Side-chain substitutions in a minibinder against a Glutamicibacter META domain

The starting design is an 88-residue minibinder that sets a strand and a helix against its target, a META domain-containing protein from Glutamicibacter. All structures and binding effects here are computed predictions, and experiments might show something different.

Target sequence, possibly one domain of the protein: MSGSAEGTWGVKQRGEPWLQLAAEGRILGNDGCNRLMGGWRVDGPGVRFEPLASTLMYCEGVDTWLSTAVTALVEDDELVVFDAEGREIGRLPRVAESD

Starting binder: SEAEEKYFRSRGLKAIDFGNNFEKAIEYLKRRIGNDVLVDRLVEFILELLEEGEREIYLRVISKGRTIYIKVKSENPEEISVEIFASQ

The two are predicted to dock like this:
Amino acid sequence: MSGSAEGTWGVKQRGEPWLQLAAEGRILGNDGCNRLMGGWRVDGPGVRFEPLASTLMYCEGVDTWLSTAVTALVEDDELVVFDAEGREIGRLPRVAESD
Amino acid sequence: SEAEEKYFRSRGLKAIDFGNNFEKAIEYLKRRIGNDVLVDRLVEFILELLEEGEREIYLRVISKGRTIYIKVKSENPEEISVEIFASQ
Repeated sequence: MSGSAEGTWGVKQRGEPWLQLAAEGRILGNDGCNRLMGGWRVDGPGVRFEPLASTLMYCEGVDTWLSTAVTALVEDDELVVFDAEGREIGRLPRVAESD
Repeated sequence: SEAEEKYFRSRGLKAIDFGNNFEKAIEYLKRRIGNDVLVDRLVEFILELLEEGEREIYLRVISKGRTIYIKVKSENPEEISVEIFASQ
């Protein structure tokens, strides 16, 4: 059964990427370095992030790939994330709702 | 940072200096982004960063295929200046 995109994706830990997609279409997150916030909506078979805002800090040794996210798909309890060119840039595991 | 600001300018973005008129900057963002709740949360986020001791903050907002950069400077709590870099 395919899950809804609503929920927490990625472990909320310092230095780790994560997104929290709320039912009302809001996002909070972190790309491992910078805080993220924005909106999401269903777009075809997946979701689109619109708008996406982030701080612009540099963290040595951190791959901040999540900051370039534009769309995503839910596959097998993973959020598969794509950039503006449609390239897969990373995956975030679904995390229990308690957080 | 200065490097990121030079990058914004090299991309042909136009700067709108709102100075200390934070309310007009907010009104501009609300019209440009079309999501008042997000802009209000972005303002709260900016204020939190200032309270945490940040004195120069750079933000990127991607909306409707366009990128907006926001530069916020504050030498003290009562002097918050905002400059926004956006395409036409």

The binder's second strand runs along target residues 50 to 56, held by backbone hydrogen bonds from Y58, R60 and I62, while binder S63 and K64 bond to target E50. Alongside, L38, L42 and F45 of the binder's third helix cover a patch that includes target M37, G38, P51 and T55. Each variant is made from and compared with the template, meaning the best design so far.

1. Q: Is the variant with L38→Y and Y58→S predicted to be affinity-enhancing, affinity-reducing or neutral?
A: Affinity-enhancing, by prediction, and it becomes the template. In the third helix, leucine 38 rests on target G38 and P51. Tyrosine keeps those contacts, reaches target M37 and hydrogen-bonds to its backbone. In the second strand, serine 58 pairs with and touches target L56 as tyrosine does, although binder F8 loses contact there. The ring's wider reach at 38 is a plausible source of the gain, but the substitutions are not tested separately.

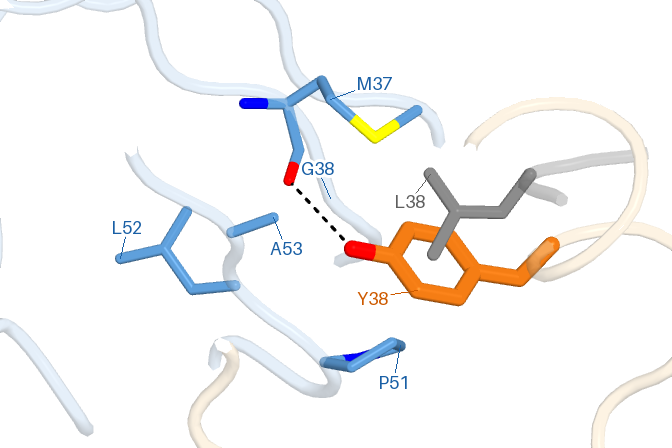
L38→Y, with the old side chain in gray, the new one in orange, and target M37, G38, P51, L52 and A53 in blue. Dashes in these pictures mark polar contacts in a single prediction; the discussion ignores those that don't recur across predictions.

2. Q: Is the R60→H variant expected to bind more tightly than the template?
A: No, far less tightly in the model. Arginine 60, in the second strand, lies against target L56 and hydrogen-bonds to target S67. Histidine keeps the L56 contact and the backbone pairing with target S54, but settles against S54 and no longer reaches S67. The helix contacts also shift, with binder Y38 moving its hydrogen bond from target M37 to P51. A rigid ring so near the paired strands may disturb how the binder sits.

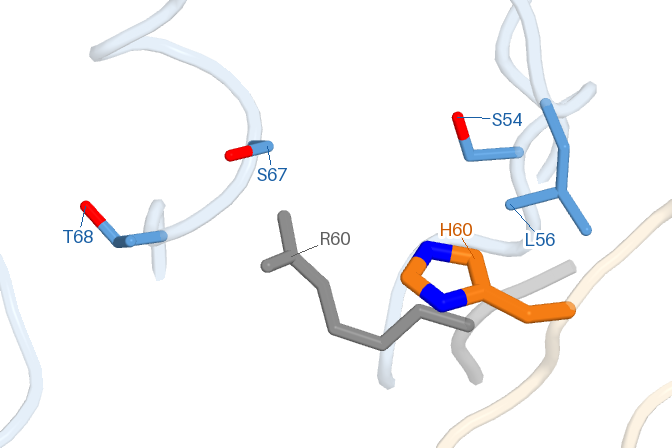
R60→H beside target S54, L56, S67 and T68.

3. Q: Is the computed effect of Y38→I with V61→F on affinity positive, negative or null?
A: Negative, and by a large predicted margin. Isoleucine 38 gives up tyrosine's hold on target M37 and G38 and only grazes P51. Phenylalanine 61, in the second strand, keeps valine's contact with target A53 and adds P51, while binder R60 lets go of target S67. A short, branched residue may leave the patch uncovered, or the new ring may crowd the interface, and this pair cannot tell us which.

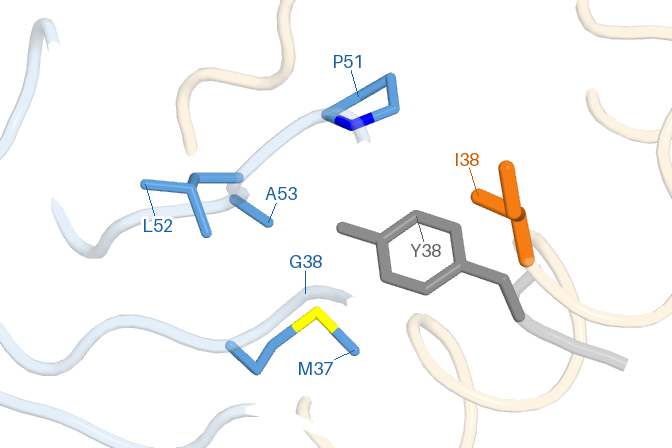
Y38→I with target M37, G38 and P51.

4. Q: How would you characterise the modelled binding outcome of L42→S?
A: Greatly impaired binding is predicted. Leucine 42 extends from the third helix onto target M37, which serine scarcely reaches. Binder Y38 also loses target M37 and G38. New salt bridges, from binder R41 to target E50 and from binder E44 to target R26, do not make up the difference. The likely lesson is that the methionine needs a nonpolar partner of some size.

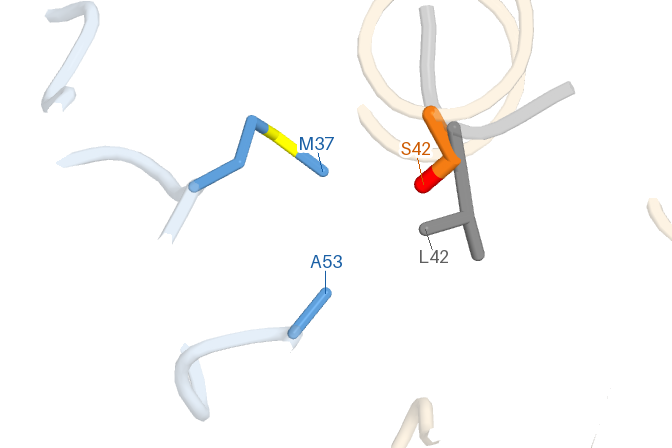
L42→S near target M37 and A53.

5. Q: Might you tell me whether or not R60→F with S63→F makes this a weaker binder in the model?
A: Yes, a much weaker one, as computed. Both positions lie in the second strand. Phenylalanine 60 leans on target S54 and L56, much as histidine does, and cannot make arginine's hydrogen bonds to target S67. Phenylalanine 63 loses serine's bond to target E50 and finds no lasting partner. Large nonpolar rings seem ill suited here, though their separate costs are unknown.

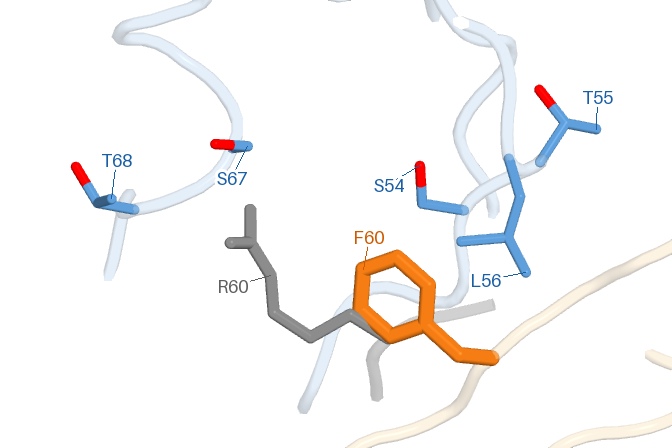
R60→F among target S54, T55, L56 and S67.

6. Q: Weaker or stronger, by prediction: the binder with I33→H and L59→Q?
A: Far weaker, the model says. In the template, isoleucine 33 of the second helix just brushes target P51, and leucine 59 of the second strand sits against target T55. The variant cannot be placed reliably on the target, so there are no new contacts to interpret. Polar groups in place of these hydrophobic residues might unsettle the interface or the binder's own core.

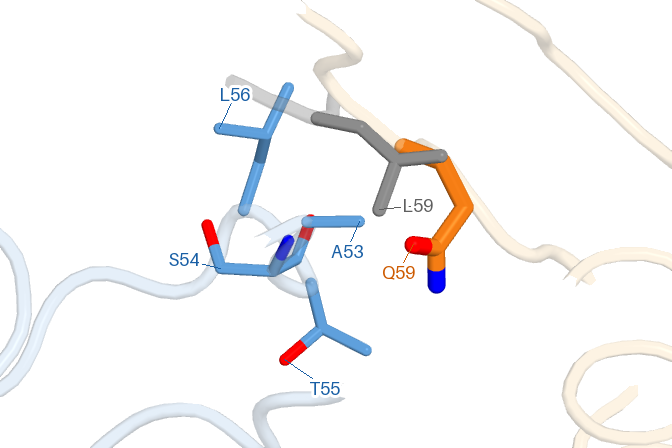
L59→Q alongside target A53, S54, T55 and L56.

7. Q: Would you class Y38→F with S58→Y as enhancing, reducing or neutral for predicted affinity?
A: It enhances predicted affinity, and both substitutions pass into the template. Phenylalanine 38 covers target M37, G38 and P51 without tyrosine's hydroxyl, so the hydrogen bond to the M37 backbone appears dispensable. Position 58 returns to its starting tyrosine, still paired with and resting on target L56, and binder V61 loses its contact with target A53. The gain could come from a more hydrophobic ring at 38, a broader side chain at 58, or both.

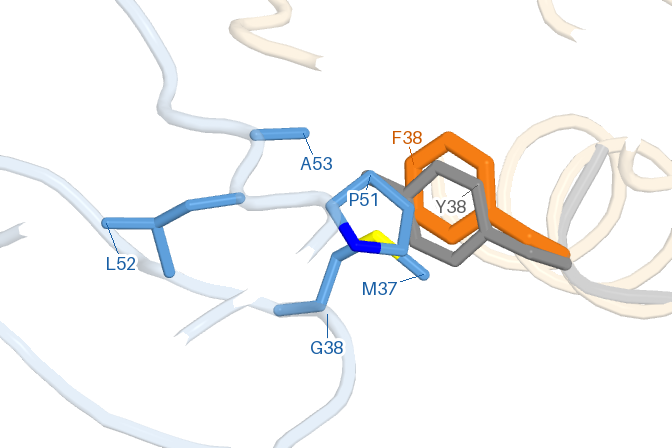
Y38→F with target M37, G38, P51 and A53.

8. Q: Does the R41→Q variant bind more tightly than the template in the model?
A: No, it is predicted to bind about as tightly, and the template keeps R41. This third-helix arginine lies against target R26, placing like charges close together. Glutamine keeps the contact without the charge, and binder L42 gains contact with target M37. Since relieving the repulsion brings no clear benefit, it probably costs little to begin with.

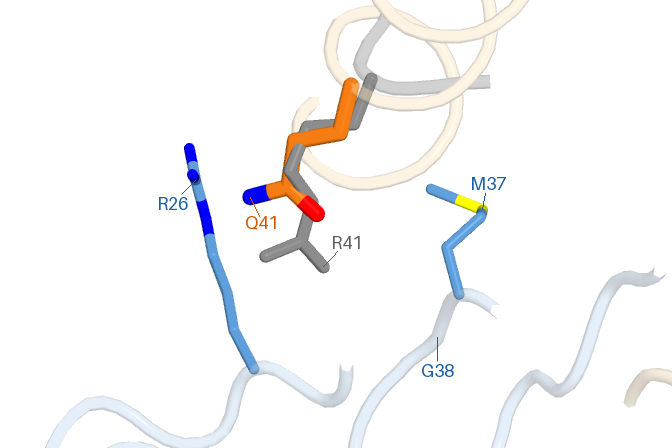
R41→Q next to target R26, M37 and G38.

9. Q: Positive, negative or null: what is the predicted effect on affinity of F38→V with R41→L?
A: Negative, as modelled. Valine 38 still touches target G38 and P51 but falls short of M37, which phenylalanine reaches. Leucine 41 stays against target R26 without arginine's charge. Binder I33 and V61 pick up target P51 and A53 respectively, yet this does not compensate. The lost reach to the methionine is a reasonable suspect, although the pair alone cannot establish that.

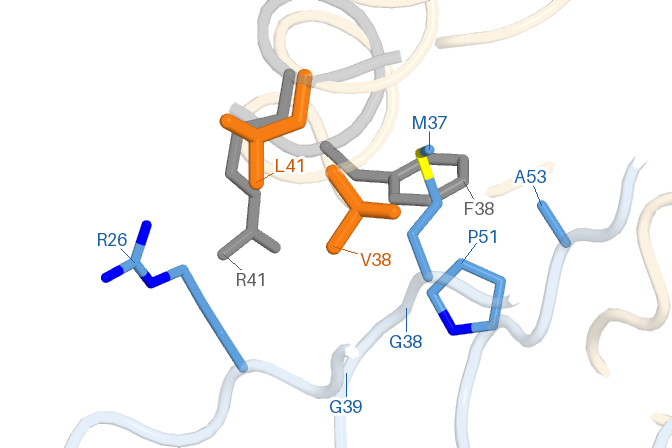
F38→V and R41→L with target R26, M37, G38 and P51.

10. Q: How would you describe the computed binding outcome of L59→I with K64→A?
A: Predicted binding is essentially unchanged, and the template stands. Isoleucine 59 trades leucine's contact with target T55 for light touches along target residues 53 to 56, keeping the position hydrophobic. In the loop after the strand, alanine 64 bonds to target E50 just as lysine does. That hydrogen bond comes from the binder's backbone, which would explain why the lysine side chain can go.

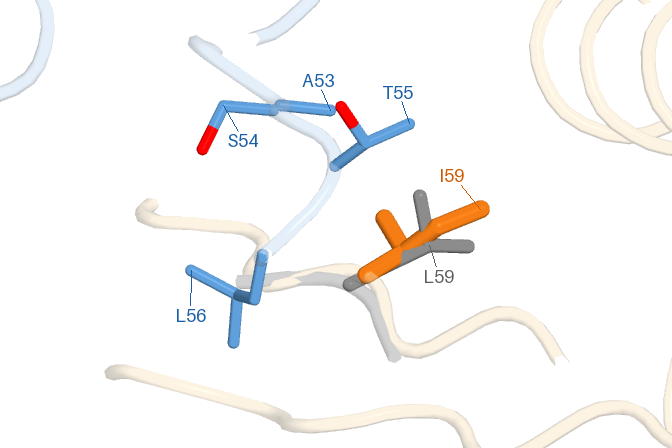
L59→I beside target A53, S54, T55 and L56.

11. Q: I wonder whether R60→L weakens predicted binding or not. Can you say?
A: Yes, binding is expected to be weaker. Leucine preserves the backbone bond to target S54 and the contact with target L56, but arginine's packing and hydrogen bonds at target S67 disappear. Binder L42 gains contact with target M37, without rescuing the variant. Among serines and backbone groups, a purely nonpolar side chain may offer too little in exchange.

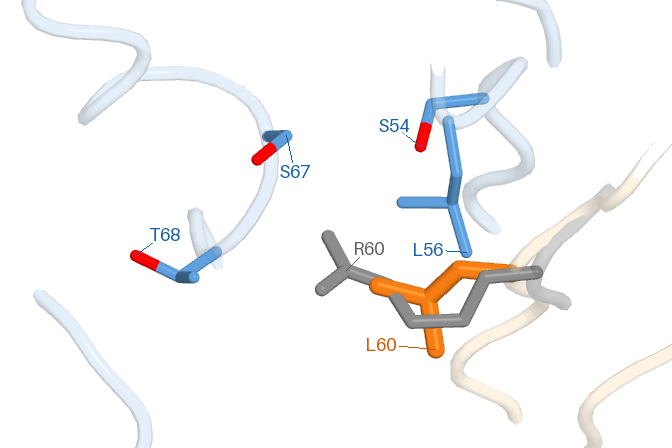
R60→L near target S54, L56, S67 and T68.

12. Q: Is the binder with F38→Y and K64→Y modelled as weaker or stronger?
A: Much weaker, by prediction. Tyrosine 38 keeps target M37 but leaves G38, touching E50 and bonding to the P51 backbone. Tyrosine 64 loses the backbone bond to target E50 and makes no stable contact. This end of the strand comes loose, with binder I62 releasing target L52 and binder S63 releasing target E50. Because an earlier template accommodates Y38, bulk at 64 is a plausible cause, but the two may act together.

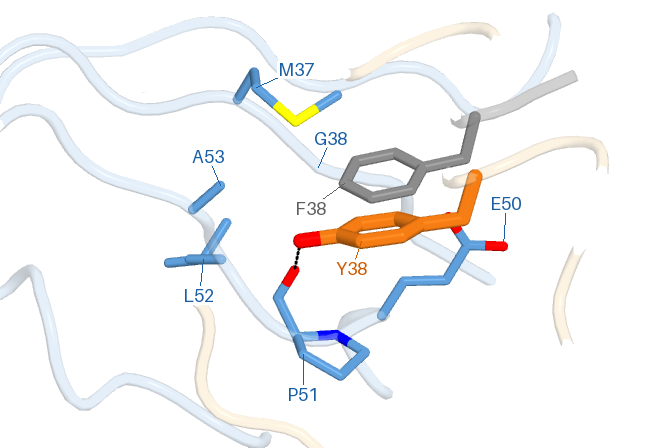
F38→Y among target M37, G38, E50, P51 and L52.

13. Q: In the model, is the S63→K variant affinity-enhancing, affinity-reducing or neutral?
A: It reduces computed affinity. Serine 63, at the end of the second strand, hydrogen-bonds to target E50. Lysine might seem a natural partner for a glutamate, but it merely lies along target E50 and P51, with no salt bridge. A short, well-placed hydroxyl apparently serves better than an opposite charge on a long, flexible chain.

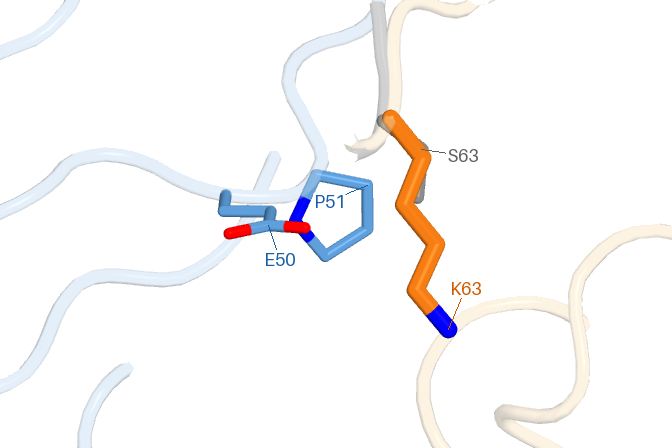
S63→K with target E50 and P51.

14. Q: Should we expect the R60→N variant to bind more tightly than the template?
A: No, about equally tightly according to the prediction, so R60 stays. Asparagine loses target S67 but keeps the strand pairing and the contact with target L56, and it adds a hydrogen bond to the backbone of target S54. Reaching S67 is therefore not essential. Taken with histidine, phenylalanine and leucine, this suggests that the position suits a hydrogen-bonding side chain without a ring.

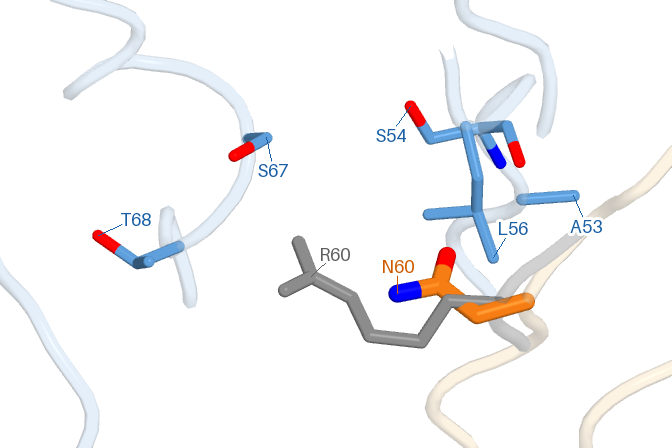
R60→N beside target A53, S54, L56 and S67.

15. Q: Is the effect of E4→L on modelled affinity positive, negative or null?
A: Positive, by prediction, and L4 joins the template. Position 4 lies in the first helix, at the rim of the interface, where glutamate and leucine alike only skim target L56. The contacts do not explain the gain. Leucine may be a better neighbour for that hydrophobic residue, or may steady the helix, but both ideas are conjecture.

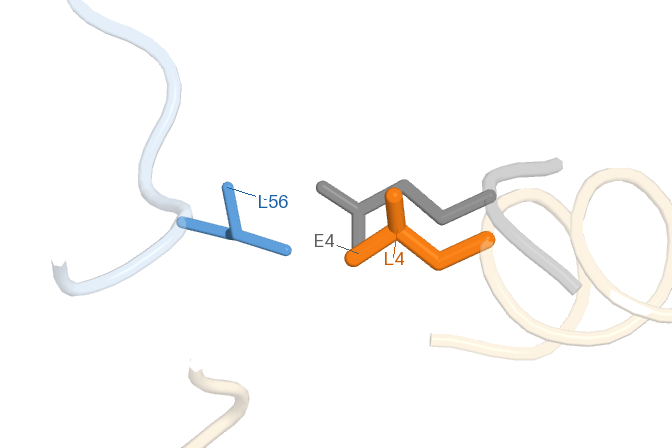
E4→L near target L56.

16. Q: How would you characterise predicted binding after I16→V and N35→D?
A: About unchanged in the model, and neither substitution is kept. Position 16, in the first strand, has no persistent contact with the target as isoleucine or as valine. Position 35, in a loop, makes only glancing contact with target P51 as either asparagine or aspartate. Both substitutions roughly preserve shape away from the main contacts, which may be why even the added charge matters little.

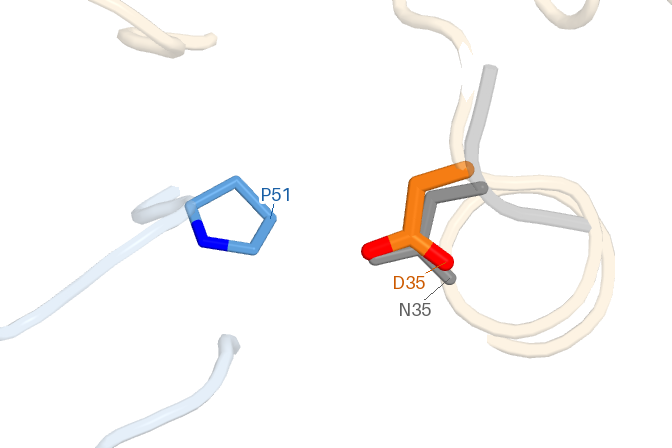
N35→D next to target P51.

17. Q: Could you tell me whether or not F38→V on its own gives a weaker binder, as computed?
A: Yes, it is predicted to be weaker, and the template keeps F38. Valine again holds target G38 and P51 while missing M37, and binder L49 loses its contact with target R35. With no accompanying substitution, the cost belongs to position 38, supporting the inference that a ring helps by spanning the whole patch.

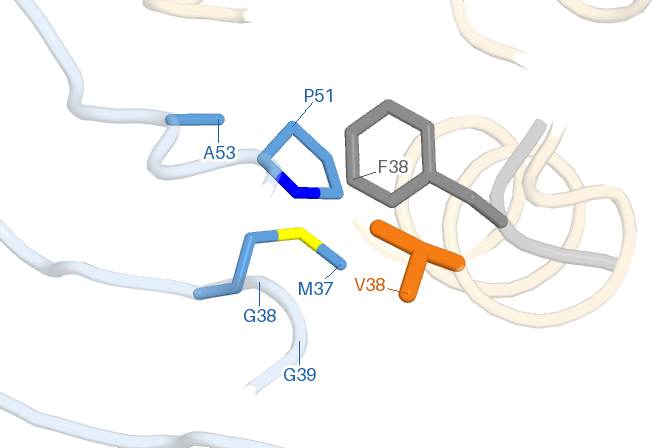
F38→V with target M37, G38, G39 and P51.

The best design overall is variant 15, whose predicted binding ranks far above that of the start. It differs from the starting design only by E4→L and L38→F, since position 58 has returned to tyrosine.

Final binder: SEALEKYFRSRGLKAIDFGNNFEKAIEYLKRRIGNDVFVDRLVEFILELLEEGEREIYLRVISKGRTIYIKVKSENPEEISVEIFASQ

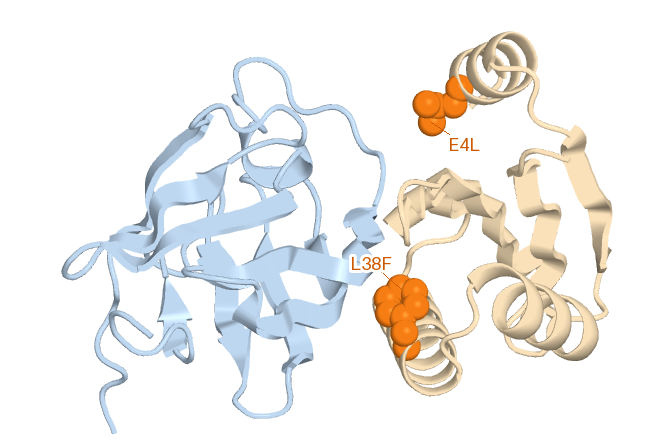
The whole final complex, with the target in pale blue, the binder in pale orange, and the side chains from E4→L and L38→F as orange spheres.

What, then, does this target want from a binder? The predictions favor a strand whose backbone pairs with target L56, S54 and L52 through binder positions 58, 60 and 62. Along it they favor a hydrophobic residue at 59, arginine or asparagine at 60, and a small serine at 63 to bond with target E50. In the neighbouring helix they favor an aromatic ring at 38, phenylalanine in the best design, spanning target M37, G38 and P51, with binder L42 and F45 completing the nonpolar cover of the methionine. Leucine is preferred to glutamate at binder position 4, for reasons that remain unclear.

The predictions tolerate glutamine at binder position 41, and alanine at 64 together with isoleucine at 59. They argue against shrinking 38 or 42, against histidine or leucine at 60, and against lysine at 63. Large rings at 60, 61, 63 or 64 and polar residues at 33 or 59 also look best avoided, though that evidence comes only from paired substitutions.